User: The target is the DUF4258 domain-containing protein, from Bacteria, and the binder is a nanobody. Residues are numbered straight along each chain.
Target sequence: MKHTHYFETDVLHRRPEIKLEWLEEAILYPDKKAVQENGRIRFWKWIDEAQKYLRVITLEDGETIHNAFFDRGFKR
Starting nanobody: QVQLVESGGGSVQAGGSLRLSCAASGNTSSIKVMGWFRQGPGKEREGVASITKIFGRTYYTDSVKGRFTISQDNAKNTIYLQMNSLKPEDTAMYFCAGVEKPNRDLLKPSNYDYWGRGTQVTVSS

Co-folded model of the target and the binder:
């Protein structure tokens, strides 16, 4: 899995409830995808197990995971 | 455009091994899943194995589990199929395929966008 130093050292440590399989689901089968102004890519996926939308953020390559968190503000 | 080129096919006796390679070139950064498919004489094309680029998760059709191994070298944009304990029923044209926006069934041929021309594998008894 490609990821940034921030994701490895901070995000995974601070959010242990986020399963790695959910990251793959969001990137492969997103409910929504958007490109940020800085080129990073946002992927949203409804996670049935958690009953929440997961946001996954990659670098511009769409592969290197930078951040992930449950996005309470996201509306479909 | 994406181009896929298979190599490594050939003839082998039952029980033998072969290793297939598929090199991807062109605009490959958008490909999320790659896989191996095969078509035997008088049969429909079927999925053999697939691998996800980011997490390296692998999926296999039941008839090859424990005998075939899919792997990848993302630095070379290449996937491999190590085929061990080959049987005559493995005789087929083997195709490399890729997809940008995959569906759930990663072994279904209709879910793939890019295809190589194939390499023949013949297993004699």
């Amino acid at each position: 899995m490609k990821h940034t130093h921030y994701f490895e050292t901070d995000v995974l440590h601070r959010r242990p409830e986020i399963k790695l399989e959910w990251l793959e689901e969001a990137i492969l089968y997103p409910d929504k995808k958007a490109v940020q102004e800085n080129g990073r890519i946002r992927f949203w996926k409804w996670i049935d197990e958690a009953q929440k939308y997961l946001r996954v953020i990659t670098l511009e390559d769409g592969e290197t995971i930078h951040n992930a968190f449950f996005d309470r503000g996201f509306k479909r | 455009q994406v181009q896929l080129v298979e190599s490594g096919g050939g003839s082998v006796q039952a029980g033998g091994s072969l290793r297939l390679s598929c090199a991807a070139s062109g605009n490959t950064s958008s490909i999320k899943v790659m896989g191996w498919f095969r078509q035997g004489p008088g049969k429909e094309r079927e999925g053999v194995a697939s691998i996800t680029k980011i997490f390296g998760r692998t999926y296999y059709t039941d008839s090859v589990k424990g005998r075939f191994t899919i792997s990848q070298d993302n630095a070379k944009n290449t996937i491999y199929l190590q085929m061990n304990s080959l049987k005559p029923e493995d005789t087929a044209m083997y195709f490399c395929a890729g997809v940008e926006k995959p569906n759930r069934d990663l072994l279904k041929p209709s879910n793939y966008d890019y295809w190589g021309r194939g390499t023949q594998v013949t297993v004699s008894s």
The structures and the outcomes discussed here are all computed, not measured in a laboratory. Take N103I first. The binder's Asn103, in CDR3, makes a hydrogen bond through its backbone to the target's Tyr29. What does isoleucine do there?

Expert: The design is predicted to bind worse than the parent, which stays unchanged. With Ile103 the model finds no placement it can trust, so there are no new contacts to read. The original bond comes from the backbone, which isoleucine also has, so the contacts don't explain the loss. Swapping a polar side chain for a greasy one may simply suit this spot poorly.

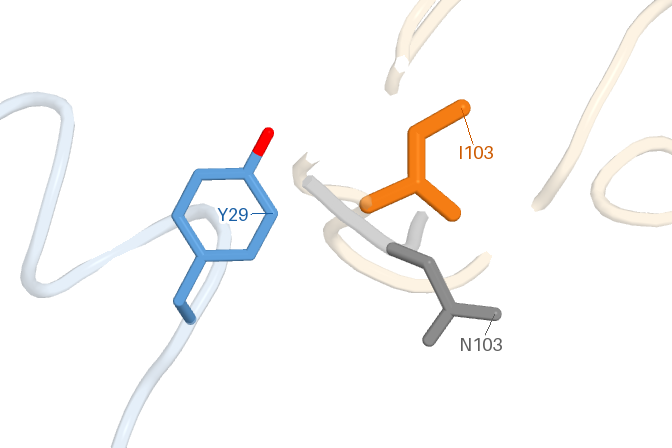
N103I beside the target's Tyr29, with the old side chain in gray, the new one in orange and target residues in blue, the variant being laid onto the parent's pose. Here and below, any dashes link polar atoms that lie close in one sampled model; the text follows the consensus of the predictions, so the two can differ.

User: Next is K32F, in CDR1. The binder's Lys32 lies against the target's Leu28. Does an aromatic ring do the job instead?

Expert: It is predicted to bind much worse, and the parent is kept. No reliable pose emerges for Phe32, so its contacts can't be described. Phenylalanine should suit a hydrophobic neighbor like Leu28, but it gives up lysine's polar end, and that may be part of the cost.

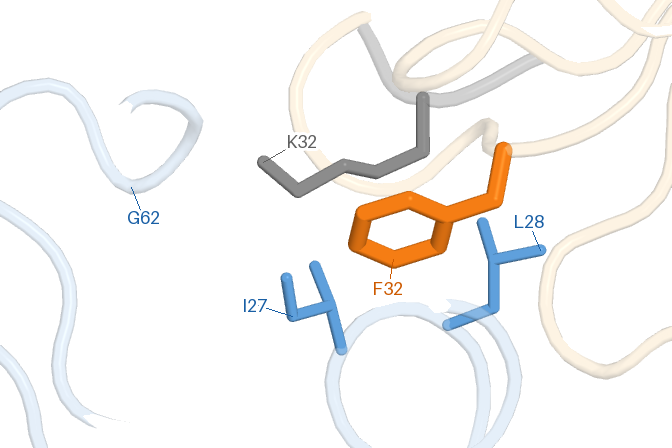
K32F near the target's Ile27, Leu28 and Gly62.

User: What about F55L in CDR2? The parent's Phe55 sits against Met1, Leu23, Glu24 and Ile65 of the target.

Expert: This design is predicted to bind better, so F55L is carried forward and becomes part of the parent. Leu55 touches Met1, Leu20 and Glu24, and its backbone now forms a hydrogen bond to Glu24. There is a price: the binder's Ile54 no longer touches Glu63, and Arg57 loses its packing against Glu24. Leucine is smaller than phenylalanine yet still hydrophobic, which probably lets it settle against this mixed patch more favorably.

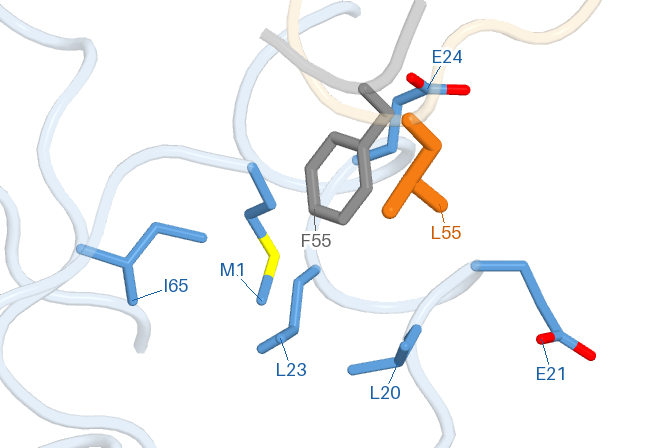
F55L with the target's Met1, Leu20, Glu21, Leu23, Glu24 and Ile65.

User: With Leu55 in place, consider N103I again. In this parent, Asn103 makes only slight contact with the target's Tyr29. Is isoleucine easier to accept now?

Expert: No, the substitution is predicted to bind much worse than the new parent, which is retained. Once more the model can't place the variant with confidence. So little contact is at stake that the interface offers no clear reason. The result does suggest that a weakly touching residue isn't automatically free to change.

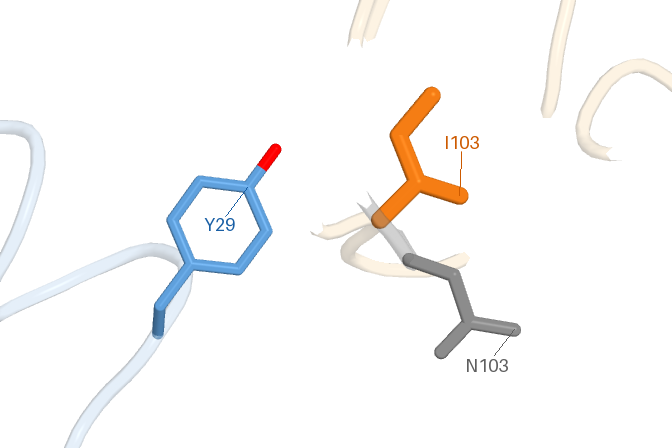
N103I in the Leu55 parent, beside the target's Tyr29.

User: L106K is also in CDR3. The binder's Leu106 only just reaches the target's Tyr29. Could a longer, charged side chain find more to hold?

Expert: The prediction is much worse binding, and the parent doesn't change. Lys106 gets no dependable pose, so no new partner can be named. The contacts leave this unexplained, though a charge replacing a hydrophobic side chain may disturb the loop itself.

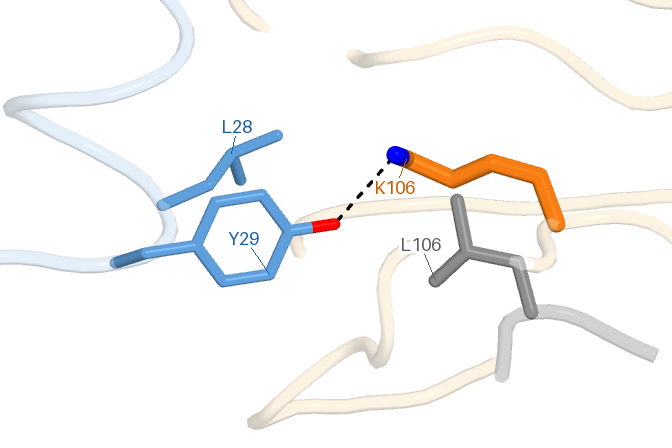
L106K near the target's Leu28 and Tyr29.

User: Back to position 55, with L55G. Leu55 packs against Met1, Leu20 and Glu24, and its backbone bonds to Glu24. What if the side chain is removed altogether?

Expert: Compared with the parent, L55G is predicted to bind much worse, so Leu55 stays. The model gives no trustworthy arrangement for Gly55. Glycine has no side chain to cover Met1 and Leu20, and that missing hydrophobic surface is a likely reason.

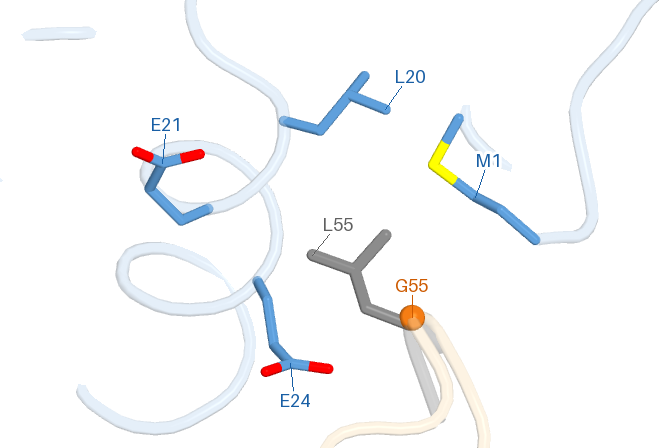
L55G laid onto the parent's pose, with the target's Met1, Leu20, Glu21 and Glu24.

User: And L55P? It would replace the same Leu55, with the same contacts to Met1, Leu20 and Glu24, but proline does keep some hydrophobic bulk.

Expert: That design too is predicted to bind much worse, and it isn't carried forward. Pro55 comes with no confident placement. Proline's rigid ring restricts the backbone, which could be costly where the parent's backbone bonds to Glu24.

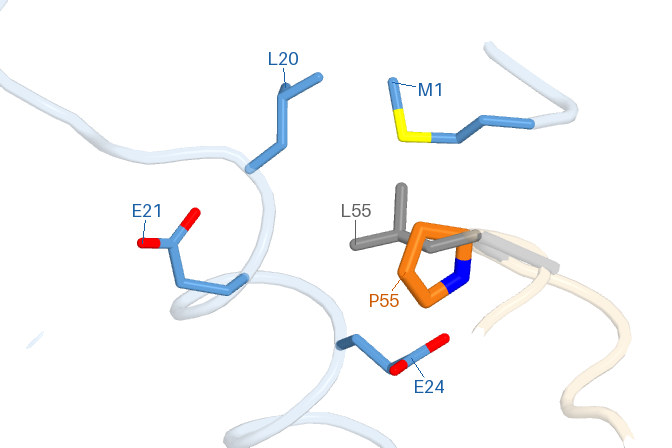
L55P laid onto the parent's pose, with the target's Met1, Leu20, Glu21 and Glu24.

User: Try CDR1 again with K32I. In the current parent, Lys32 rests on both Ile27 and Leu28 of the target. Would a purely hydrophobic side chain be a better match?

Expert: It is predicted to bind much worse, leaving the parent as it was. Ile32 can't be positioned reliably. Matching grease with grease looks reasonable here, but isoleucine, like phenylalanine, has no polar group, and this position may need one.

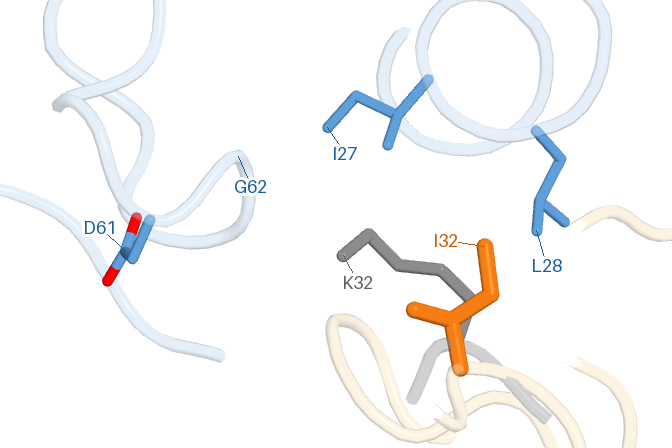
K32I near the target's Ile27, Leu28, Asp61 and Gly62.

User: L106F keeps position 106 hydrophobic but makes it larger. The parent's Leu106 still has only a marginal contact with Tyr29. Does the ring help?

Expert: Predicted binding is again much worse, and Leu106 remains. The model settles on no clear pose for Phe106. The contacts don't account for it; the extra size may be hard to fit within CDR3.

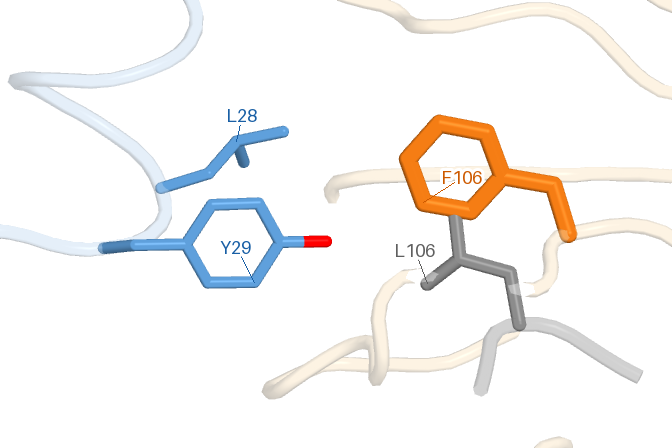
L106F near the target's Leu28 and Tyr29.

User: Now K32Y. The residue being replaced is the Lys32 that lies on Ile27 and Leu28. Tyrosine is aromatic but also carries a hydroxyl group.

Expert: This one is predicted to bind much better, and K32Y joins F55L in the parent. Tyr32 covers Ile27, Leu28 and Gly62, and its side chain makes a hydrogen bond to the backbone of Gly62. Nearby, the binder's Thr52 gains contact with Leu28, while Ile54 picks up Glu63 and lets go of Met1. Tyrosine probably suits the site because it combines a broad ring for the hydrophobic residues with a polar group for the hydrogen bond.

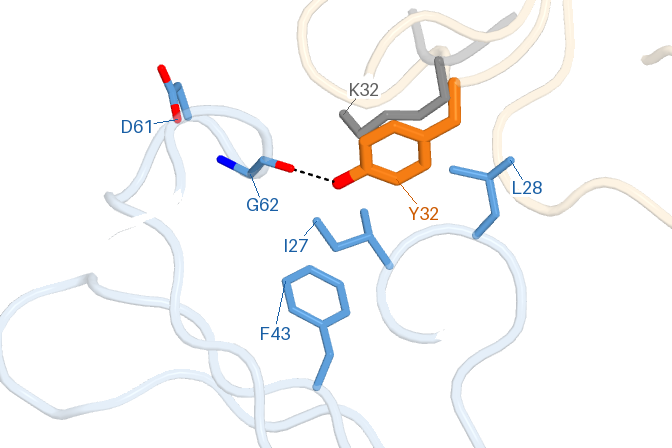
K32Y with the target's Ile27, Leu28, Phe43, Asp61 and Gly62.

User: With both substitutions in the parent, what does I54T do? The CDR2 residue Ile54 touches Glu24, Ile27 and Glu63.

Expert: The design is predicted to bind much worse than the parent, so isoleucine is kept. Thr54 has no pose worth interpreting. Threonine is smaller and more polar, so it likely gives weaker hydrophobic cover over Ile27.

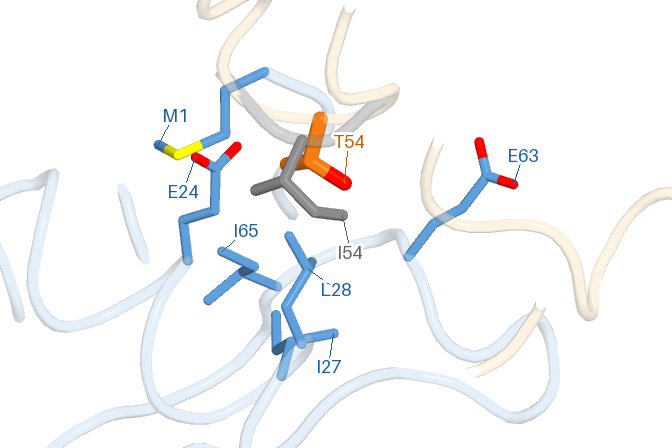
I54T laid onto the parent's pose, with the target's Met1, Glu24, Ile27, Leu28, Glu63 and Ile65.

User: Does the Tyr32 parent tolerate L106K? Leu106 is still at the margin, brushing Tyr29.

Expert: It doesn't appear to: much worse binding is predicted, and the parent stands. Lys106 is again left without a settled position. The interface contacts still don't say why, but the penalty for a charge here recurs in a second parent.

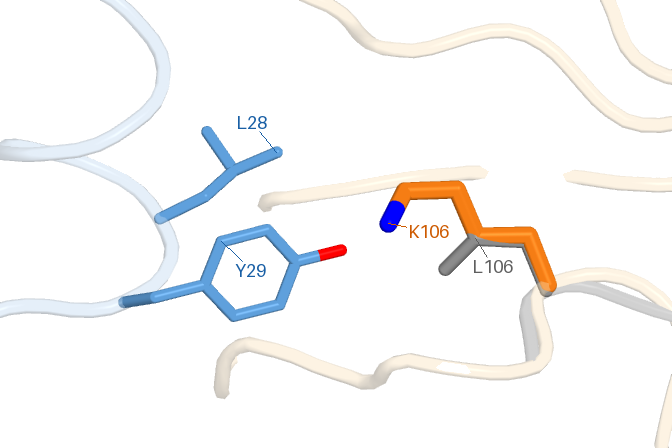
L106K laid onto the Tyr32 parent's pose, with the target's Leu28 and Tyr29.

User: And N103I in this parent, where the backbone of Asn103 again hydrogen-bonds to Tyr29?

Expert: Much worse binding is predicted here as well, and Asn103 is retained. There is no confident pose for Ile103. Since the bond belongs to the backbone, its loss can't be pinned on the missing asparagine side chain; the hydrophobic replacement may disfavor the loop's arrangement.

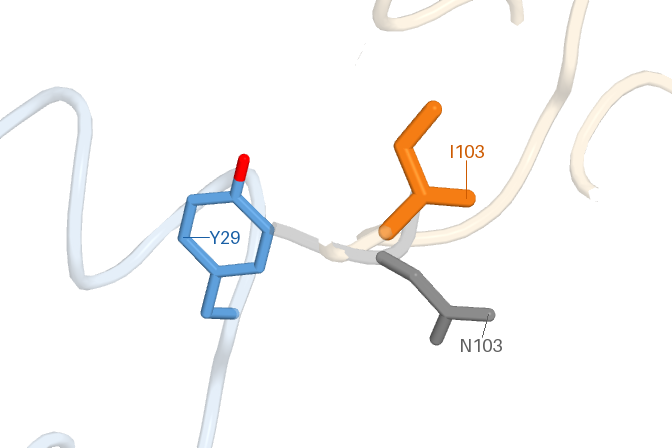
N103I laid onto the Tyr32 parent's pose, beside the target's Tyr29.

User: V33I is a gentle change in CDR1, just slightly more bulk. Val33 has only a faint contact with the target's Leu28. Is that enough to matter?

Expert: It is predicted to bind worse, though the drop is smaller than for most changes to this parent. The parent is unchanged. Here the model does show a contact: Ile33 packs more fully against Leu28. More contact alone therefore doesn't bring a better prediction, and the contacts don't reveal what offsets it.

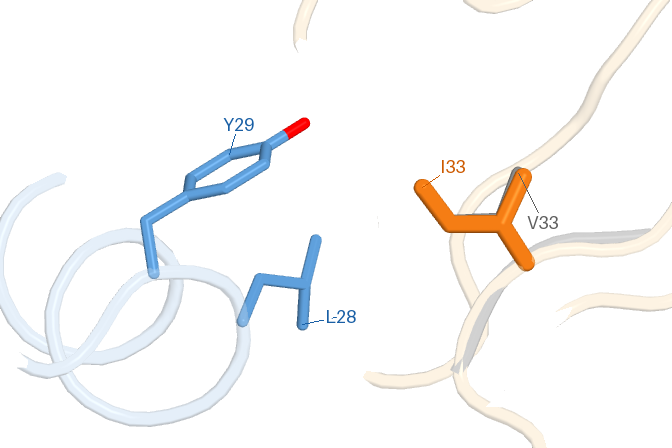
V33I near the target's Leu28 and Tyr29.

User: What happens with R57Y in CDR2? Arg57 lies along Glu21 and forms a salt bridge with Glu24.

Expert: The substitution is predicted to bind much worse, and Arg57 stays in the parent. Tyr57 is not placed with any confidence. Tyrosine has no positive charge to pair with Glu24, which is the likeliest reason.

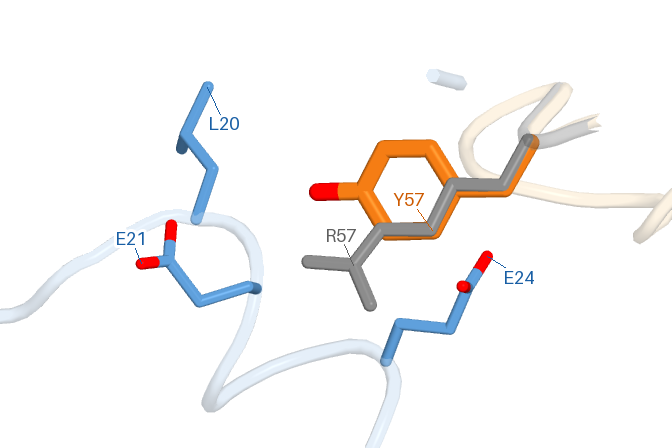
R57Y laid onto the parent's pose, with the target's Leu20, Glu21 and Glu24.

User: Y32V tests the tyrosine itself. Tyr32 covers Ile27, Leu28 and Gly62, and its side chain bonds to the backbone of Gly62. Can a small hydrophobic residue stand in?

Expert: Binding is predicted to be much worse, so Tyr32 is kept. Val32 touches only Leu28, losing Ile27, Gly62 and the hydrogen bond. Elsewhere the binder's Ser29 gains Asp61 and Ile54 regains Met1, but Thr52 loses Leu28 and Ile54 loses Glu24. Valine has neither the ring nor the hydroxyl, and those new contacts evidently don't make up for them.

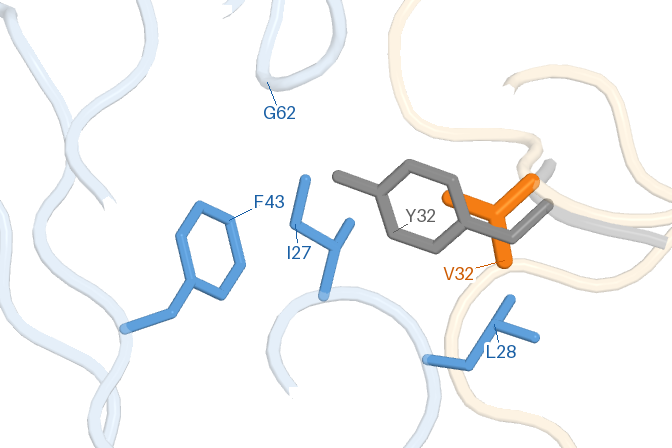
Y32V with the target's Ile27, Leu28, Phe43 and Gly62.

User: K53R would preserve the charge. Lys53, in CDR2, packs against Glu63 and forms a salt bridge with it. Is arginine equivalent?

Expert: Not by this prediction, which is for much worse binding; the parent keeps Lys53. Arg53 lacks a reliable pose. Charge can't be the explanation, since both residues are positive. Arginine's bulkier end may fit less well, but the contacts don't establish that.

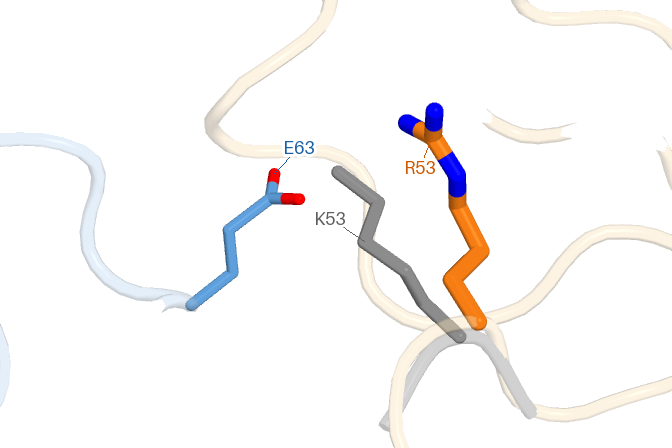
K53R laid onto the parent's pose, beside the target's Glu63.

User: L106V is a modest trim of the leucine that barely meets Tyr29. Does it pass?

Expert: No: it is predicted to bind much worse, and Leu106 is retained. The model offers no firm pose for Val106. Together with lysine and phenylalanine, this hints that position 106 is particular about size as well as polarity, perhaps to support the loop, though its contacts don't show it.

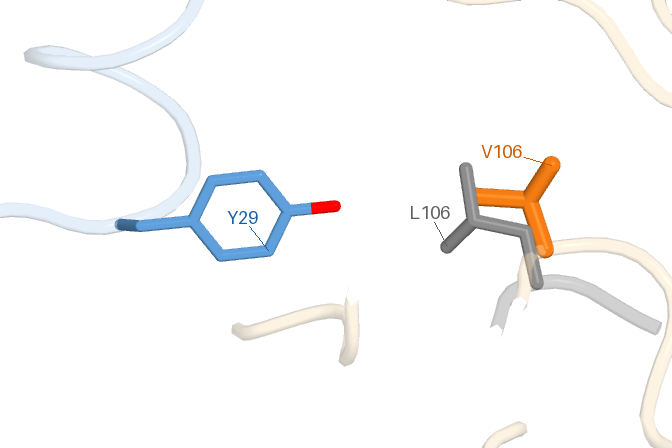
L106V beside the target's Tyr29.

User: Consider R104Y in CDR3. Arg104 forms a salt bridge with Glu25 and packs on Tyr29, but it also sits close to Lys45, a like charge. Is removing that clash worthwhile?

Expert: The design is predicted to bind much worse, so Arg104 remains. Tyr104 has no dependable placement. Relief from Lys45 seems not to repay the loss of the positive charge facing Glu25.

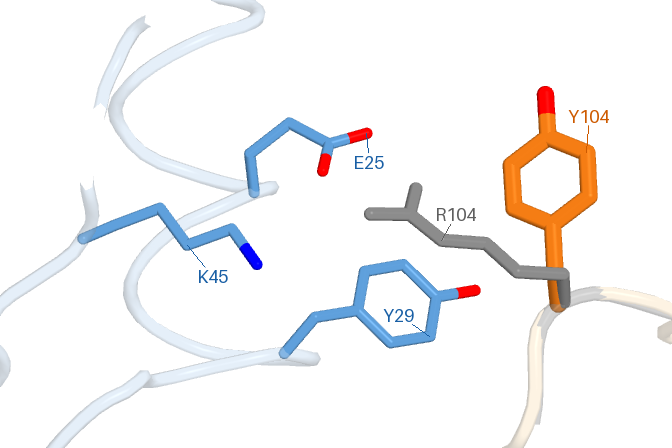
R104Y laid onto the parent's pose, with the target's Glu25, Tyr29 and Lys45.

User: Which design stands as the best overall, then?

Expert: It is the parent carrying K32Y and F55L, predicted to bind much better than the starting nanobody, with a confident modelled interface.
Best design: QVQLVESGGGSVQAGGSLRLSCAASGNTSSIYVMGWFRQGPGKEREGVASITKILGRTYYTDSVKGRFTISQDNAKNTIYLQMNSLKPEDTAMYFCAGVEKPNRDLLKPSNYDYWGRGTQVTVSS

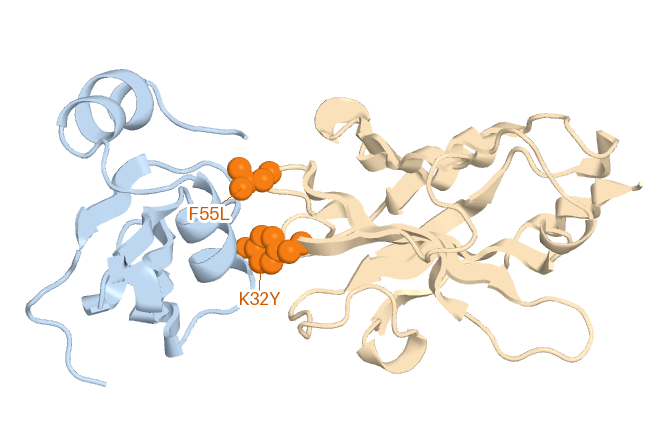
The whole complex, with the target in pale blue, the binder in pale orange and the side chains that differ from the start as orange spheres.

User: What does this target want from a binder?

Expert: The predictions favor a hydrophobic center flanked by positive charges. At position 32, facing Ile27, Leu28 and Gly62, they favor tyrosine, with both a ring and a polar group. Lysine is weaker, and phenylalanine, isoleucine and valine all fare badly, although phenylalanine was tried only before F55L.

At 55, a medium-sized hydrophobic side chain suits Met1 and Leu20: leucine is favored over phenylalanine, while glycine and proline are best avoided. At 54, isoleucine is preferred to threonine against Ile27.

The target's acidic residues call for positive partners: Arg57 for Glu24, Arg104 for Glu25 and Lys53 for Glu63. Tyrosine does poorly at 57 and 104, and even arginine does poorly at 53, so charge alone isn't sufficient.

In CDR3, keep Asn103 and Leu106. Isoleucine at 103 fails in three parents, and lysine, phenylalanine and valine all fail at 106, for reasons the contacts leave open. At 33, valine is favored over isoleucine despite touching less. Thr52, which bonds to Glu24, and Pro102, which rests on Leu28 and Tyr29, also belong to the modelled interface, but no substitution tests them.